The target was an N-acetyltransferase domain-containing protein from Lipirellulaceae's parent group of record, the family Lacipirellulaceae.

Target sequence: MSLTIVTIPLASITQAQAAQIGALLARVWVKPEKDAQFRARQLLDAGRGGDPRALLPPQSCVVYDGDQVVGHAMTEQRTIATAAGKLDVLALSKVCTDPDRRGMGIGPMVVHAAFAPVDSGVLAFSLFQTTCAVRPFYERLGARLVEQPITNSLATDPGACPFWDEVVMRYPWGGDWPAGPIDLLGPGY

Starting minibinder sequence: MRIIDLIVEIRRYSPNLWLVYVYRGDGRLLIIIDFFGDYSEDEVERRARRLIRRLYPYPFRIRIRRR

Predicted structure:
């Protein structure tokens, strides 16, 4: 068994790569309207729609076991508004592992790769959502709970939180994270 | 049929981490491959070549770039 981590800029993703990732995503999150083909199309579309001025273009971090995709995380740049001004963050999403390969360290591998632009200083922070059950996993990797109010001024209901999972977190634990309310300036991820 | 050049750059970032950058001949980054482990450069190159062949089904020629 040989696990390999690959980072794929979505601007360079192939149909075959998107299909493999889409199949994993559809197995992990079973929704009739978001099947494997839909998930693959989302990745291909994200590759065409990226902001060329972004410091972090959209990327998929992928763990391969031979030819099989067994882990995934997506990263992209988002700009949020804070009391201290606008802040560019690494938006982490679509983090999953093959359900048949739990306990093999795939999650830490793929998330470590996903946080590399933060560790190297391309962006100061990552901001993302997760569940209460998964929160301790991210805390062991150096992420911290965000308890500040988060809204989306561009939404139909601008006072509602645009995230839908139970908790919001940031990475890394330390640093000068701004206090006060956060305007996500767009939908959750 | 044209044979596409893939430019491959192998870097060791720590005792247990190698990074392999795969570029198309026009400079476009296609993938970055992480190899965790105490591999020799020759082992990293062989593993990278095998993976790249699986990921890109078209004819290509790999050229190793050393800075």
């Amino acid at each position: 068994m040989s696990l390999t981590i690959v980072t794929i800029p979505l601007a360079s993703i192939t149909q075959a790569q998107a299909a493999q990732i889409g199949a994993l995503l559809a197995r992990v999150w079973v929704k009739p309207e978001k099947d494997a083909q839909f998930r693959a199309r989302q990745l291909l579309d994200a590759g065409r729609g990226g902001d060329p001025r972004a410091l972090l273009p959209p990327q998929s971090c992928v763990v391969y076991d031979g030819d099989q995709v067994v882990g995934h995380a997506m990263t992209e740049q988002r700009t949020i508004a804070t009391a201290a001004g606008k802040l560019d963050v690494l938006a982490l999403s679509k983090v999953c592992t093959d359900p048949d390969r739990r306990g093999m360290g795939i999650g830490p591998m793929v998330v470590h790769a996903a946080f590399a632009p933060v560790d190297s200083g391309v962006l100061a922070f990552s901001l993302f959502q997760t569940t209460c059950a998964v929160r301790p996993f991210y805390e062991r990797l150096g992420a911290r709970l965000v308890e500040q109010p988060i809204t989306n001024s561009l939404a139909t209901d601008p006072g509602a939180c645009p995230f839908w999972d139970e908790v919001v977190m940031r990475y890394p634990w330390g640093g000068d994270w701004p206090a006060g309310p956060i305007d996500l300036l767009g939908p959750g991820y | 049929m044209r044979i596409i050049d893939l430019i491959v750059e192998i870097r060791r970032y720590s005792p247990n981490l190698w990074l392999v950058y795969v570029y198309r001949g026009d400079g476009r980054l296609l993938i970055i491959i992480d190899f965790f482990g105490d591999y020799s450069e020759d082992e990293v190159e062989r593993r990278a070549r095998r993976l790249i062949r699986r990921l890109y089904p078209y004819p290509f020629r790999i050229r190793i770039r050393r800075r």

All structures and effects on binding described here were computed, and none was measured.

The first mutant, L51H, came out behind the starting design in the prediction. L51, in the binder's helix, had rested against target T4, and histidine extended this contact to target V6 and Y64. The wider contact brought no benefit, possibly because a polar ring is costly to bury against largely nonpolar side chains.

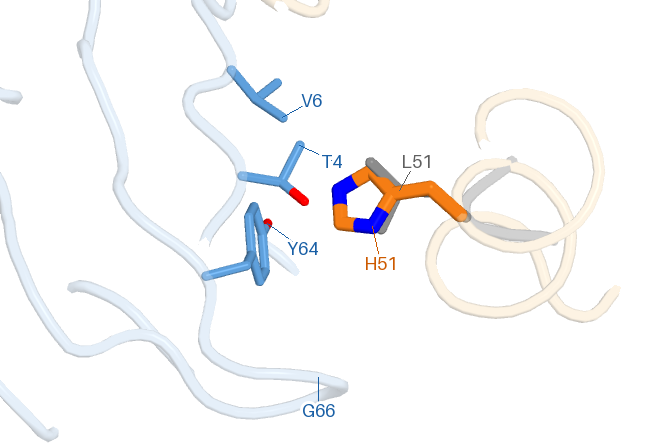
L51H with target T4, V6, Y64 and G66, showing the old side chain in gray, the new one in orange and target residues in blue. Throughout, dashed lines are the polar contacts of just the one model drawn; the description keeps to bonds found in a majority of the models.

F35H left computed binding essentially unchanged and was not kept. F35, on the binder's third strand, had only grazed target T4, and histidine formed no lasting contact, so there had probably been little to lose.

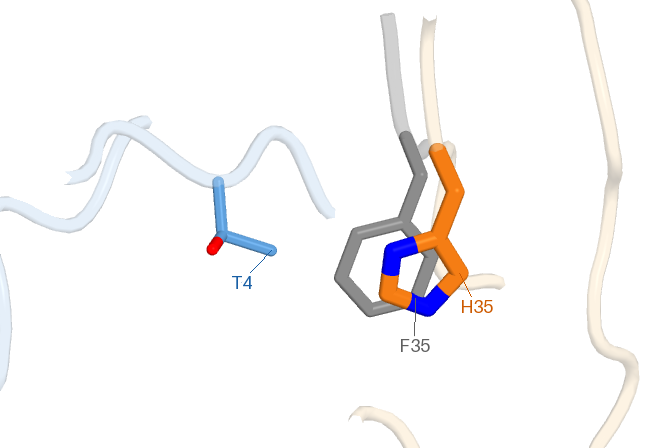
F35H beside target T4.

L51M was predicted to boost binding and became the working design. Methionine kept leucine's contact with target T4 and also reached V6 and Y64, while binder R54 settled against target G66. Histidine had reached the same residues with the opposite result, which suggested that this patch preferred a flexible, nonpolar side chain.

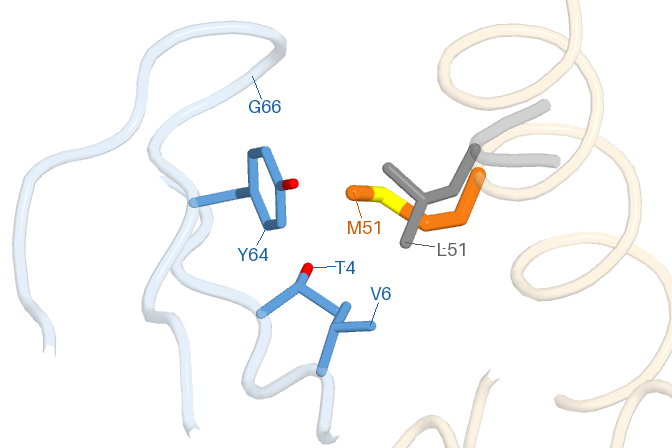
L51M with target T4, V6, Y64 and G66.

With Y56N, computed binding went down sharply. Y56, in the loop after the binder's helix, had hydrogen-bonded to target Q17. The shorter asparagine made no persistent contact, and binder R54 also lost its contact with target G66. Tyrosine's reach or aromatic bulk may have helped to seat this end of the helix.

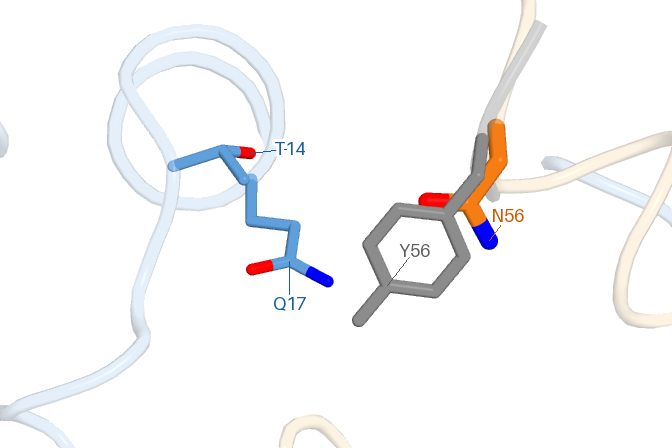
Y56N near target T14 and Q17.

L30I was computed to be strongly unfavorable. L30, at the start of the binder's third strand, had only brushed target I8, P9 and S12, yet the mutant could not be placed reliably on the target. Such light contacts did not explain the loss. Isoleucine branches closer to the backbone and may have disturbed the local shape of the binder.

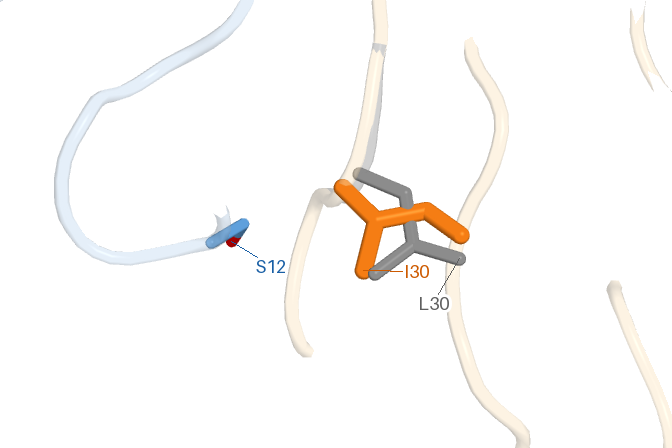
L30I beside target S12.

L30W+R47K+M51S underperformed the working design in silico. Tryptophan lay loosely against target I8, P9 and Q17, and position 47 in the helix made no stable contact as either arginine or lysine. Serine gave up methionine's packing against target V6 and Y64 and only skimmed T4.

The binder also shifted, forming hydrogen bonds from its Y13 to target S120 and from its D34 to target T7. In exchange it lost the contacts of binder I31, I33 and Y56 with target I8, V6 and Q17, respectively. Reduced nonpolar packing was a plausible cause, but the mutations could not be judged separately.

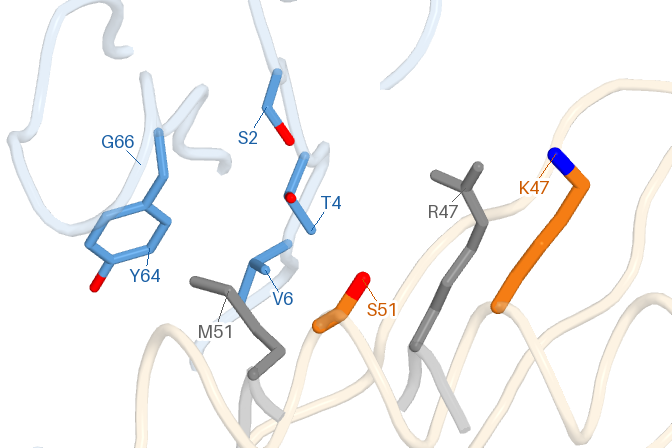
M51S and R47K with target S2, T4, V6, Y64 and G66.

L30D+I32L+D34E came out far behind in the prediction. All three mutations lay on the third strand, where the backbones of binder I32 and D34 had hydrogen-bonded to target T7 and I5, pairing the two proteins as in a β-sheet. No dependable binding arrangement emerged for the mutant. Backbone bonds do not require particular side chains, but side chains influence strand shape and fit. The change at position 30 might also have been sufficient alone.

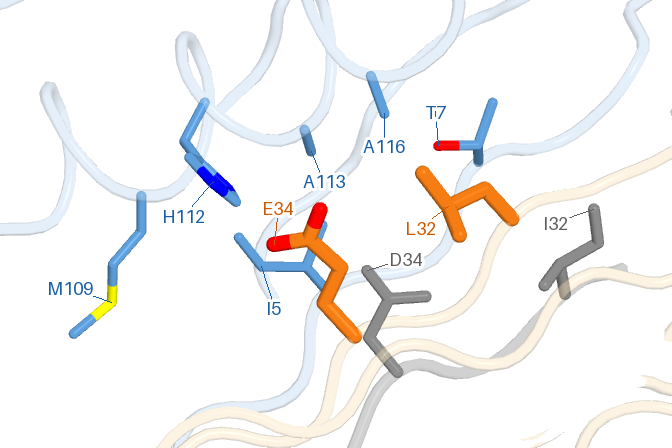
D34E and I32L with target I5, T7, M109, H112, A113 and A116.

R47E was predicted to diminish binding greatly. Neither residue held a contact with the target, and the mutant even gained a salt bridge between binder R54 and target D67, so the contacts did not account for the result. The charge reversal may have affected the binder's helix or its longer-range electrostatics.

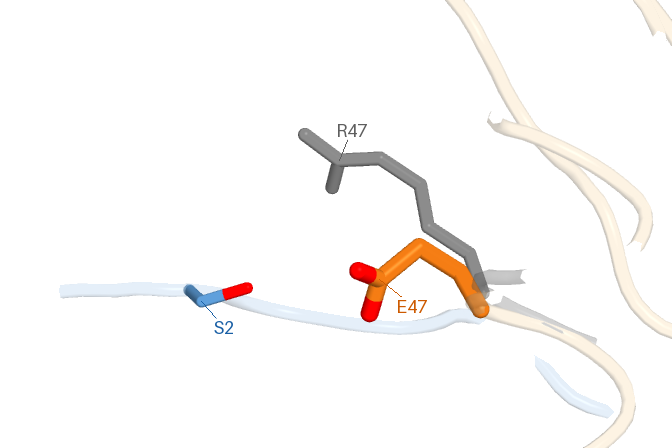
R47E near target S2.

Computed binding fell steeply with L29I+L30M. In the loop before the third strand, isoleucine preserved the contact of L29 with target P9 and its backbone hydrogen bond to target S12. Methionine packed against S12, but neighboring binder R28 lost its hydrogen bond to the backbone of target A11. A distorted loop was one possible reading, although neither mutation was isolated.

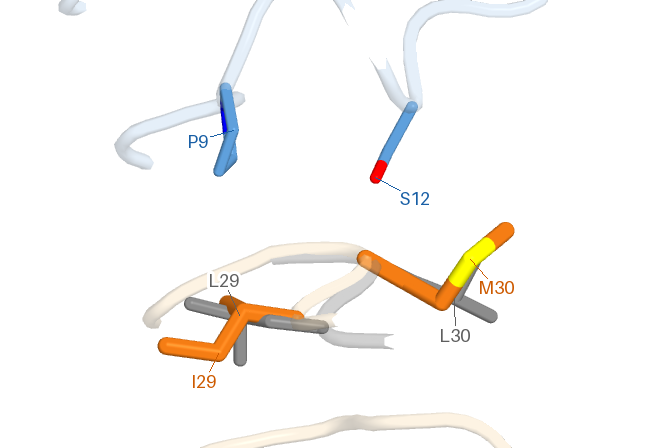
L29I and L30M with target P9 and S12.

R28H+I33F strongly underperformed in silico. Binder R28 had reached the backbone of target A11, and binder I33 had leaned on target V6 from the middle of the paired strand. The mutant's position on the target was uncertain. Histidine may have been too short for the hydrogen bond, or phenylalanine too bulky for the space beside V6.

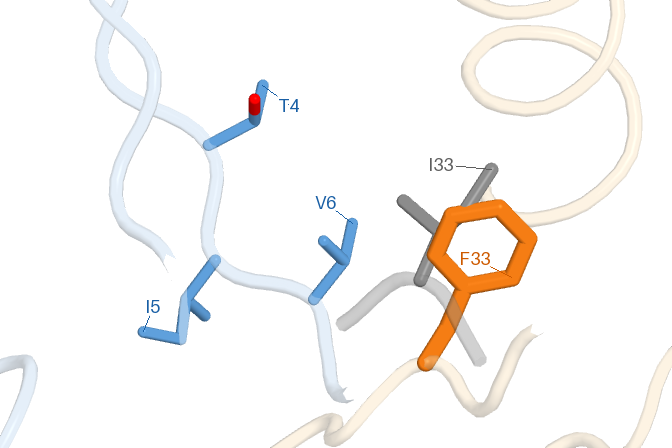
I33F with target T4, I5 and V6.

L30F+F36L was also computed to be highly unfavorable. It enlarged the lightly contacting residue at one end of the third strand and removed the ring that had covered target I5 at the other. The model found no trustworthy complex, and either mutation could have been responsible.

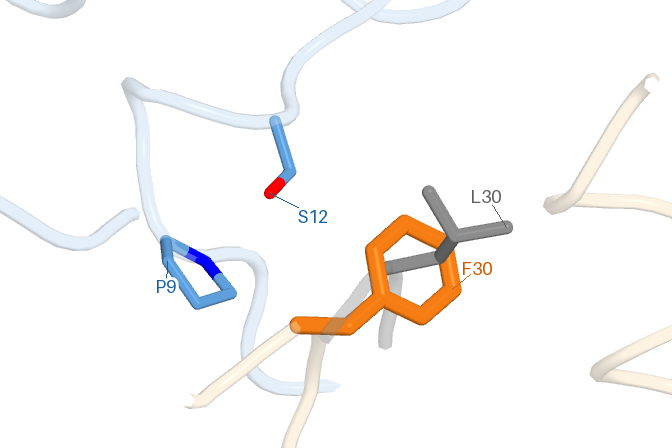
L30F beside target P9 and S12.

R54V came out ahead in the prediction and joined L51M in the working design. Arginine had lain against target G66, whereas valine packed against D67. Binder L55 gained both packing and a backbone hydrogen bond with target Q17, while binder Y56 lost its own bond to Q17. A compact side chain may have let the end of the helix settle more favorably. The result also suggested that the earlier penalty for Y56N involved more than a lost hydrogen bond.

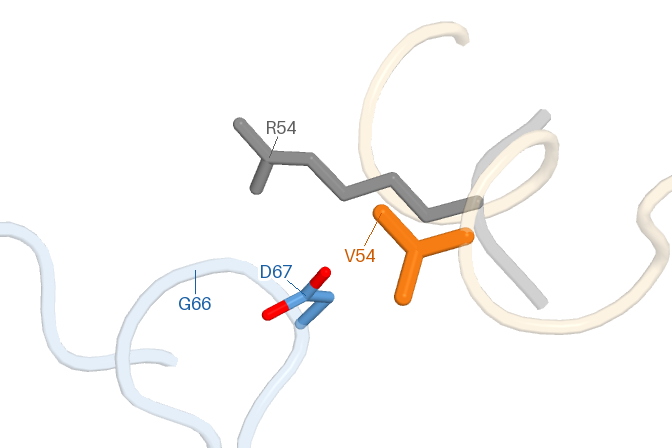
R54V with target G66 and D67.

Computed binding went up again with I31A+F35I, and both mutations were carried forward. On the third strand, the packing of binder I31 against target V6 and I8 gave way to light alanine contacts along V6, T7, I8 and P9. Isoleucine at position 35 did not engage the target. Binder V54 gained contact with target Y64, and binder L55 stopped packing against target Q17. Less bulk at position 31 may have allowed a better overall fit, but neither mutation could be credited alone.

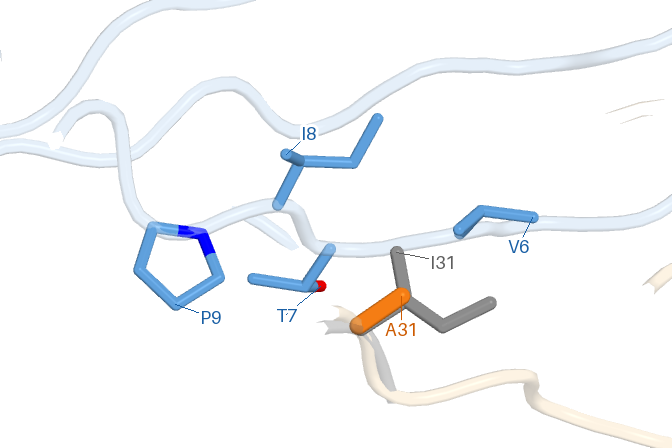
I31A with target V6, T7, I8 and P9.

F60L+I62L+R63D outperformed the working design in silico and was adopted. These positions lay on the binder's fourth strand and had no sustained contact with the target before or after mutation. Any benefit was presumably indirect, perhaps through the binder's internal packing or charge.

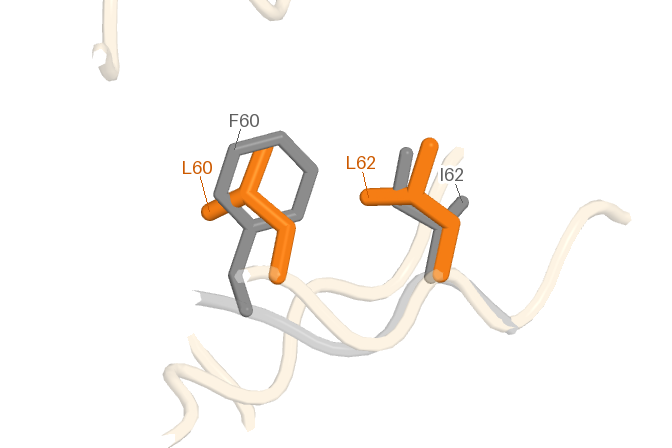
F60L and I62L, with no target residue close enough to be shown.

R11Y made no appreciable difference to predicted binding and was not retained. Neither arginine nor tyrosine engaged the target from this position on the binder's first strand, consistent with the neutral result.

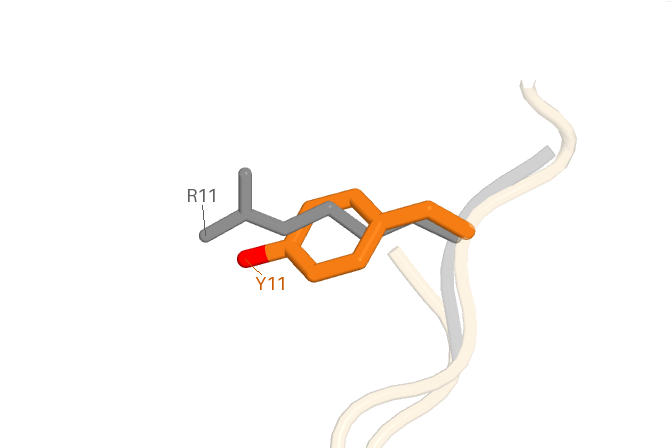
R11Y, with no target residue near enough to be drawn.

L19E came out level with the working design in the prediction and was set aside. This position on the binder's second strand made no lasting target contact in either form. Binder D34 lost its packing against target I5, at no evident cost.

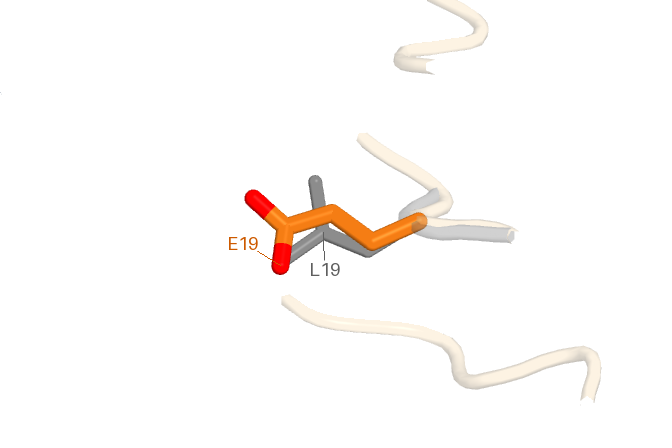
L19E, with no target residue in close range.

The best design therefore carried I31A+F35I+L51M+R54V+F60L+I62L+R63D. It came out far ahead of the starting design in the prediction, and its interface was modelled with confidence.

Final minibinder sequence: MRIIDLIVEIRRYSPNLWLVYVYRGDGRLLAIIDIFGDYSEDEVERRARRMIRVLYPYPLRLDIRRR

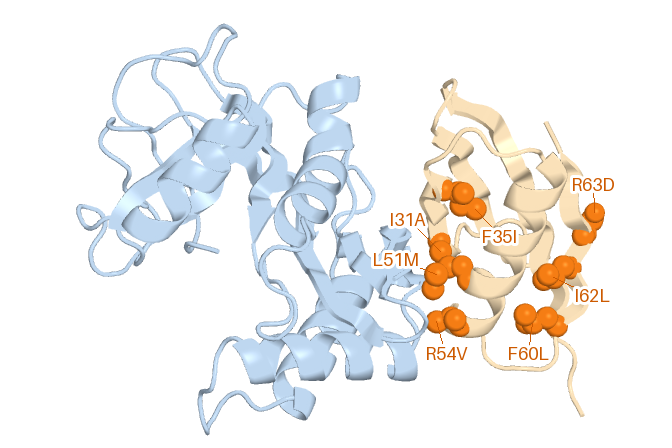
The final complex, with the target in pale blue, the binder in pale orange and side chains that differ from the start as orange spheres.

Overall, the predictions favored a binder that paired a strand with the target's N-terminal strand, using the backbones of binder I32 and D34 to bond to target T7 and I5. Nonpolar side chains flanked this pairing, with binder I33 against target V6 and binder F36 against target I5. In the preceding loop, binder R28 bonded to the backbone of target A11, and binder L29 covered target P9 while its backbone bonded to S12.

From the helix, the predictions favored nonpolar packing around target Y64. This came from flexible methionine at binder position 51, which also covered target T4 and V6, from compact valine at 54, and from L55, whose backbone also bonded to target Q17. Neither a bulky residue at binder position 31 nor a salt bridge to target D67 appeared necessary.

The predictions argued against histidine at binder position 51, asparagine in place of Y56 and glutamate in place of R47. They also favored leaving binder L30 alone, since every mutant that replaced it fell behind, although only L30I was tested singly.